The target is plasmid stabilization protein: MITANFSSIPFIYIVSVLKSSIKYLSLLLLTDYRIFETDRFQKDLILIAKSGESKLYEKLKAYVYPQLKKHPHFGTNIKKLKNYTPPTWRYRIGSWRFFYEIDEQENIIFMIGAHHRSRAYR

The starting antibody Fv, with heavy (HC) and light (LC) chains each numbered sequentially: VH: QVQLVQSGAEVKKPGASVKVSCKASGYNFLSAKIHWVRQAPGQGLEWMGRIYPLYDHTKYAPRLQDRVTMTRDTSTSTVYMELSSLRSEDTAVYYCARTDFVLEDGLDVWGQGTTVTVSS VL: DVVMTQSPLSLPVTLGQPASISCKSSQSLLNRVGNTQLNWFQQRPGQSPRRLIYKVSNRASGVPDRFSGSGSGTDFTLKISRVEAEDVGVYYCMQELQLPYTFGQGTRLEIK

Structure prediction before any mutation:
């Protein structure tokens, strides 16, 4: 664990949880999650690019993945889906929904699908 | 009954390769990871790697990553572990074990083990 | 890699008496969702390992209640309240916090 790297983590990002849980602060000092894009997700990205939304993936990588690598369970655009097995989360960008599963033992986020909101919950 | 049934014992010469199978039954093959753990005679347990059958996603122990390959056949619910460039130190019992993806409760079911003997 | 250190490595015990096995990790095993990723396994002579305890203190299905796990941070203990003949074997702790997963050296429990 590198102390300098952890001192750069903004405490403010966990304000509402930090005051009530030493566990949550300890979790922020651990290794970040790694993103893995499944074959299905990569096929969905190709379709999105062909539909003219090529900048969407760059936004995903630039703004969403850094957030998910640190805090995949909670956020304004994050929702845990009911009745999914395995547990599945969704990240919202405009009209698009990005679905992922979390391996907590290995700190892996599996990006499993991307759909327009009219078809996202199938 | 959740079961992992492994292929039979192997005797190999140094420099050869071995491929051990692990057939899963009694659960949804795609709902769990399969790990490989080996145990040399009189020694403890060494984690070798694991595969996520659903995503064909693998991770290997750094000590073995240049020599180990894990694959799966979803139509037969079988995982394979192949170890190449065998040495006498690879003589061990090789176990497959699963981790349920949802529960994440460690290595909850183990295969019976496959003895691999590497001798000249 | 996380180093797991067990003590003692050999544990002769009289039938009916308690046994205690220590496991220490080279770093905290607490994960990002608040679970401590420490498991215990039993390997009876000639058999595959069998899970006894997961996440420090949760007894696996079918494991007798004479087995209990405890600990926190880097220090963990497996206890057998009253050793029975069927408890002979080697006991391993294992961390599943990060890859590669690593085991303790094992503790051989014998009836003296």
């Amino acid at each position: 664990m590198i102390t300098a790297n952890f001192s750069s983590i903004p405490f403010i990002y966990i304000v509402s949880v930090l005051k009530s849980s030493i566990k949550y602060l300890s979790l922020l000092l651990l290794t970040d999650y790694r993103i893995f894009e499944t074959d299905r997700f990569q096929k969905d990205l190709i379709l999105i690019a062909k539909s003219g939304e090529s900048k969407l993936y760059e936004k995903l990588k630039a703004y969403v993945y850094p957030q998910l690598k640190k805090h995949p369970h909670f956020g304004t655009n994050i929702k845990k889906l009911k009745n999914y097995t395995p547990p599945t989360w969704r990240y919202r960008i405009g009209s698009w929904r990005f679905f992922y599963e979390i391996d907590e033992q290995e700190n892996i986020i599996f990006m499993i699908g991307a759909h327009h909101r009219s078809r996202a919950y199938r | 009954q959740v079961q992992l049934v492994q292929s039979g014992a192997e005797v190999k010469k140094p420099g050869a390769s071995v491929k051990v199978s692990c057939k899963a039954s009694g659960y949804n093959f795609l709902s769990a990871k399969i790990h490989w753990v080996r145990q040399a005679p009189g020694q403890g347990l060494e984690w070798m790697g694991r595969i996520y059958p659903l995503y064909d996603h693998t991770k290997y122990a750094p000590r073995l990553q240049d020599r180990v390959t894990m694959t799966r056949d979803t139509s037969t619910s079988t995982v394979y572990m192949e170890l190449s460039s065998l040495r006498s130190e690879d003589t061990a019992v090789y176990y497959c074990a699963r981790t349920d993806f949802v529960l994440e409760d460690g290595l909850d079911v183990w295969g019976q083990g496959t003895t691999v003997t590497v001798s000249s | 890699d996380v180093v797991m250190t067990q003590s003692p490595l050999s544990l002769p015990v009289t039938l009916g008496q308690p046994a205690s096995i220590s496991c220490k990790s080279s770093q905290s095993l607490l994960n990002r969702v608040g679970n401590t990723q420490l498991n215990w396994f039993q390997q009876r002579p000639g058999q595959s390992p069998r899970r006894l305890i997961y996440k420090v203190s949760n007894r696996a299905s079918g494991v007798p209640d004479r087995f209990s796990g405890s600990g926190s941070g880097t220090d963990f203990t497996l206890k057998i309240s009253r050793v029975e003949a069927e408890d002979v074997g080697v006991y391993y702790c294992m961390q599943e916090l990060q890859l590669p997963y690593t085991f303790g050296q094992g503790t051989r429990l014998e009836i003296k």

All structures and binding effects here are computed rather than measured.

The first design pairs HC Y55→Q with HC E104→Y. The original tyrosine lies against target T38, F110 and I112 and hydrogen-bonds to target E101, while the glutamate meets target Q105 through packing and a backbone hydrogen bond. The predicted effect on binding is unfavorable. No reliable pose emerges, and neither change can be blamed alone. The starting antibody remains the parent, the best design so far.

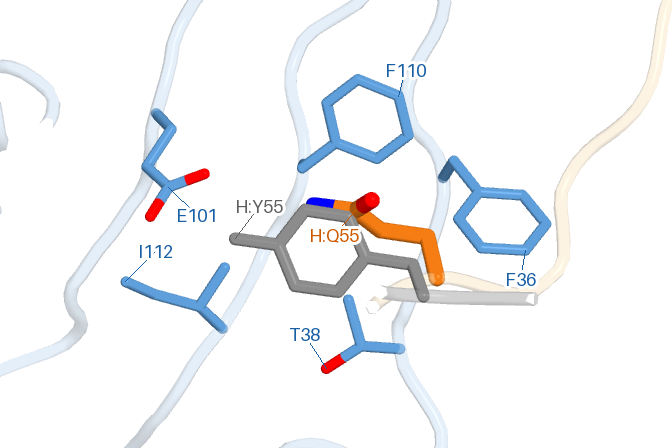
HC Y55→Q near target T38, E101, F110 and I112, with the old side chain gray, the new one orange and target residues blue. Each close-up shows one of several predicted models, with close polar atoms joined by dashes; the text goes by what most predictions agree on, which may be fewer bonds.

Next come HC T99→G and LC R32→W. The threonine only grazes target Q105, but the arginine rests on target L30 and Y33 and hydrogen-bonds to the backbone of target T31. Calculations indicate that the pair strongly disfavors complex formation, so it is dropped. Without a dependable pose, we can only guess that glycine loosens its loop or that tryptophan fits poorly.

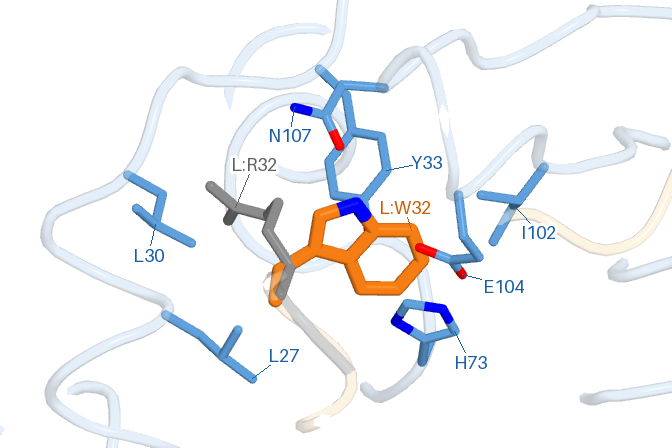
LC R32→W, overlaid on the parent's pose, near target L30, Y33 and N107.

HC L54→K replaces a CDR-H2 leucine that has no lasting contact with the target. Predicted affinity rises sharply, and this design becomes the parent. The lysine forms a salt bridge with target E101, and LC Y101 gains a hydrogen bond to target Q105. The likely explanation is that an idle position now offers a positive charge within reach of a carboxylate.

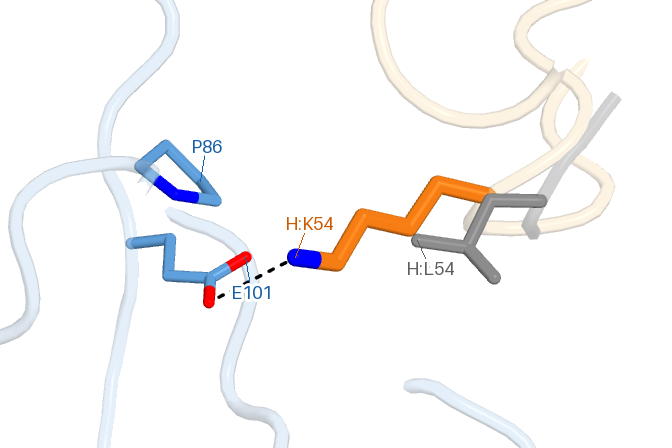
HC L54→K beside target P86 and E101.

LC Y101→E alters the CDR-L3 tyrosine that now hydrogen-bonds to target Q105. The interface is expected to become weaker, so tyrosine stays. Glutamate keeps that bond, but the pose shifts and LC R32 loses its contacts with target N107. An extra negative charge may be unwelcome near the target's acidic E104 and E106.

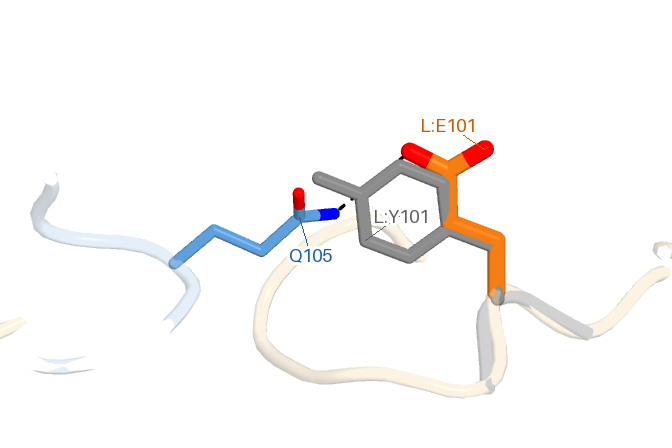
LC Y101→E beside target Q105, with the parent overlaid on the new pose.

HC Y52→K replaces a CDR-H2 ring that sits against target D103 and F110. The computed verdict on binding is unfavorable, and the parent stands. Lysine still touches target F110 and adds a salt bridge to target D103. That bridge probably fails to repay the loss of a flat aromatic surface and the cost of partly burying a charge.

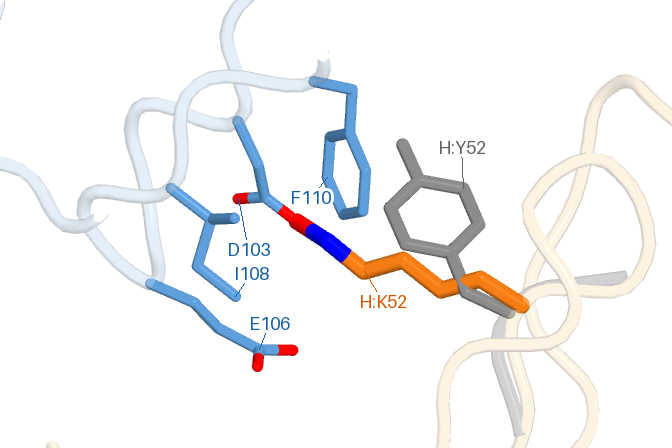
HC Y52→K near target D103 and F110.

LC E96→D shortens a CDR-L3 side chain that hydrogen-bonds to target Q105. By calculation, the change is about neutral toward complex formation, and it is not kept. Aspartate engages the same glutamine through a backbone hydrogen bond instead, suggesting that the original bond is replaceable.

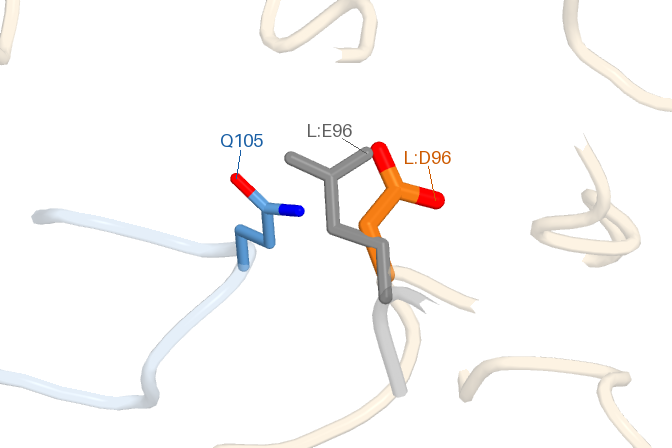
LC E96→D beside target Q105.

The next design combines HC R50→K and HC K59→S in CDR-H2. The arginine forms a salt bridge with target E106, while HC K59 sits close to the like charge of target R34. Affinity is predicted to fall, so both changes are set aside. HC K50 retains the bridge and HC S59 hydrogen-bonds to target E106, but HC K33 loses its hydrogen bond to target Q105, and LC R32 its packing against target N107. Those losses may matter, since the local contacts do not explain the result.

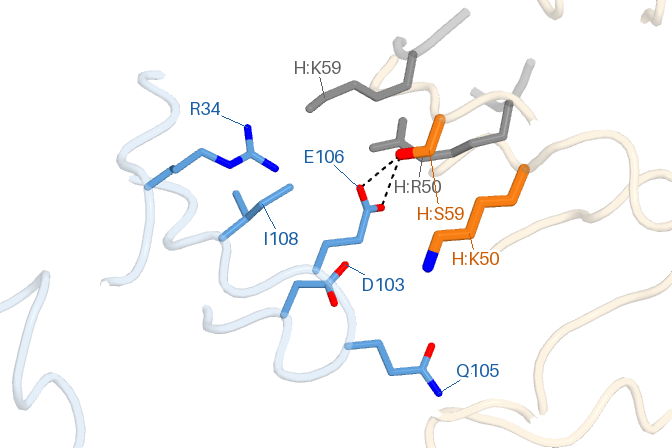
HC R50→K and HC K59→S near target R34, Q105 and E106.

HC H57→I replaces a CDR-H2 histidine nestled against target F36 and F110. The modelled interface becomes weaker, and histidine is retained. Isoleucine touches both rings, but the pose moves. Some contacts form elsewhere, while the hydrogen bonds from LC R32 to target N107 and from LC Y101 to target Q105 disappear. A flat ring may suit this aromatic patch better than a branched side chain.

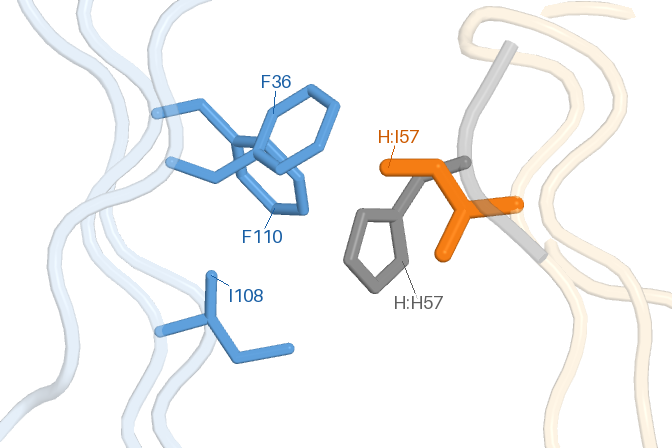
HC H57→I near target F36, I108 and F110.

HC K54→H comes with LC L99→D. The lysine bridges to target E101, and the leucine just brushes target E106. For binding, the prediction is strongly unfavorable, and the parent is unchanged. There is no trustworthy pose to inspect. A mostly uncharged histidine would likely give up the salt bridge, and aspartate could repel target E106, but their effects cannot be separated.

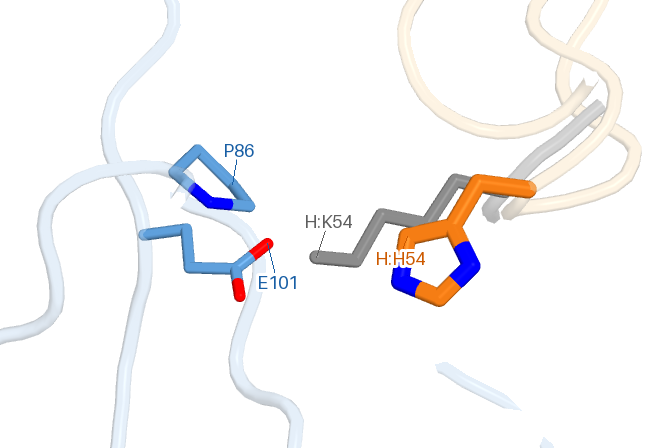
HC K54→H beside target P86 and E101.

HC E104→N and LC E96→Y replace a glutamate in each CDR3 loop. In the current parent, the first has no stable target contact and the second hydrogen-bonds to target Q105. Calculations show the pair favoring complex formation, making this the new parent. HC N104 settles against target Q105, which also shares a backbone hydrogen bond with LC Y96. Packing grows at HC Y55, F101 and V102, although HC K33 and LC Y101 lose their bonds to target Q105. Shedding negative charge near an acidic loop plausibly helps, but the credit belongs to the pair.

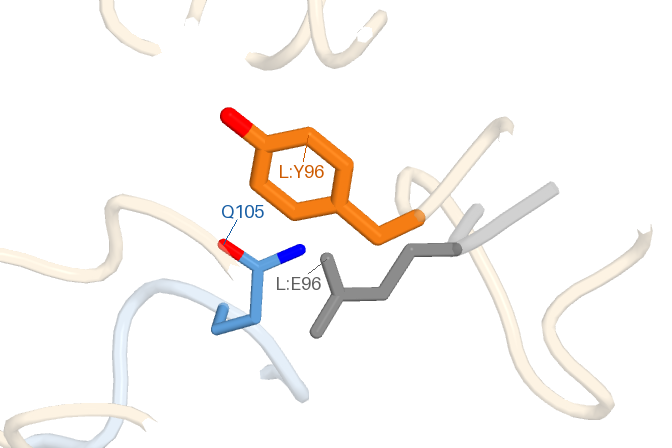
LC E96→Y beside target Q105.

HC Y55→Q returns, now with LC N31→W. The tyrosine covers target T38, E101, F110 and I112, while the asparagine has no regular partner on the target. Predicted affinity stays about the same, and neither change is adopted. Glutamine preserves the hydrogen bond to target E101 but no longer reaches target I112. Tryptophan leans on target E104, while LC R32 loses contacts with target T31, Y33 and N107. Gains and losses may simply cancel.

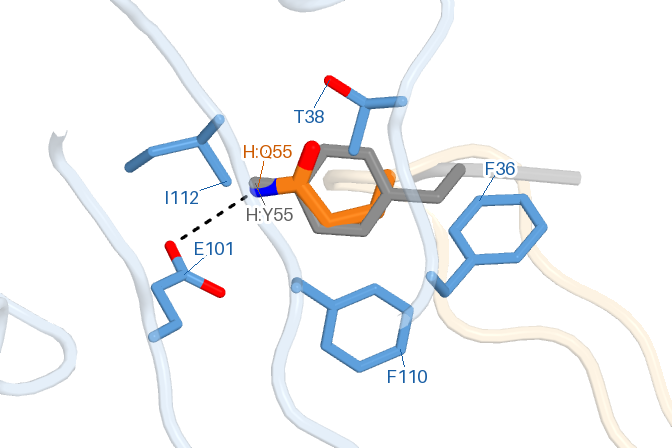
HC Y55→Q among target T38, E101, F110 and I112.

HC Y52→W is paired with LC R32→K. The tyrosine contacts target F110, and the arginine lies along target T31 and Y33, hydrogen-bonding to the target's T31 backbone and N107. The interface is predicted to weaken, so the parent is kept. Yet tryptophan touches target D103 and F110, and lysine makes a salt bridge with target E104 and hydrogen bonds to target Y33 and N107. These contacts do not account for the decline, a reminder that more contacts need not mean a better design.

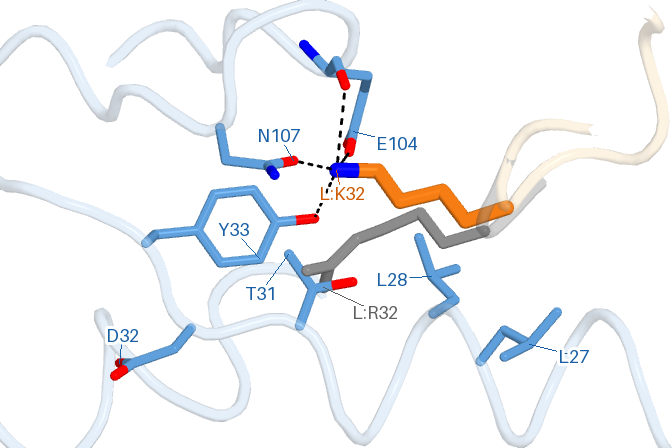
LC R32→K near target T31, Y33, E104 and N107.

HC R50→A accompanies LC L30→Y. The arginine bridges to target E106, whereas the CDR-L1 leucine makes no consistent contact. The computed effect on binding is roughly neutral, and the pair is not carried forward. Neither new residue holds on to the target. Target E106 also loses its bridge to HC K33, but LC Y101 gains hydrogen bonds to target Q105 and E106, and HC F101 reaches target F110. These may compensate for the missing bridges.

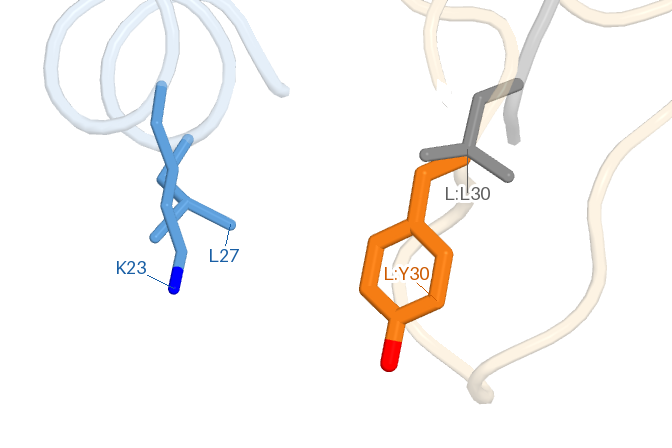
LC L30→Y with target K23 and L27.

LC Q37→Y and LC Y96→F both concern target Q105, which hydrogen-bonds with the CDR-L1 glutamine and shares a backbone hydrogen bond with the CDR-L3 tyrosine. The calculations favor complex formation with this pair, and both changes are kept. LC Y37 presses against target Q105, and LC F96 retains the backbone bond, which evidently needs no tyrosine hydroxyl. HC F101 gains contact with target F110, and LC Y101 hydrogen-bonds to target E106. Aromatic packing may suit target Q105, though neither change is tested alone.

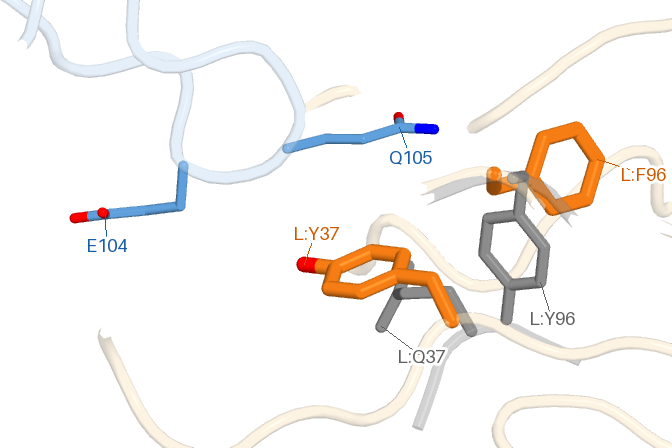
LC Q37→Y and LC Y96→F near target E104 and Q105.

This design is the best overall and is predicted to bind far better than the start. It carries HC L54→K, HC E104→N, LC Q37→Y and LC E96→F: VH: QVQLVQSGAEVKKPGASVKVSCKASGYNFLSAKIHWVRQAPGQGLEWMGRIYPKYDHTKYAPRLQDRVTMTRDTSTSTVYMELSSLRSEDTAVYYCARTDFVLNDGLDVWGQGTTVTVSS VL: DVVMTQSPLSLPVTLGQPASISCKSSQSLLNRVGNTYLNWFQQRPGQSPRRLIYKVSNRASGVPDRFSGSGSGTDFTLKISRVEAEDVGVYYCMQFLQLPYTFGQGTRLEIK

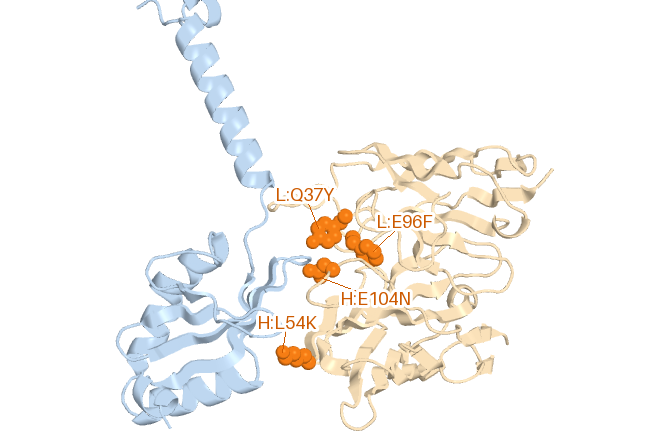
The final complex, with the target pale blue, the binder pale orange and side chains that differ from the start as orange spheres.

The predictions favor a binder that meets this target's acids with positive charge and its hydrophobic patch with rings. The clearest preference is lysine at HC 54, facing target E101. HC K33 bridges to target D103 and E106, and HC R50 to the latter, though that arginine appears dispensable in at least one setting. HC Y52, Y55, H57 and F101 surround target F110, with single changes supporting tyrosine over lysine at HC 52 and histidine over isoleucine at HC 57. HC V102 covers target P86 and P87.

Around target Q105 and E106, the predictions prefer uncharged, mostly aromatic residues as a group: HC N104 with LC Y37, F96 and Y101. Arginine is the safer choice at LC 32, since both designs replacing it fare worse, albeit alongside other changes. The predictions argue against adding acids near the target's E104 to E106 loop, and against trading a well-placed ring merely for another salt bridge.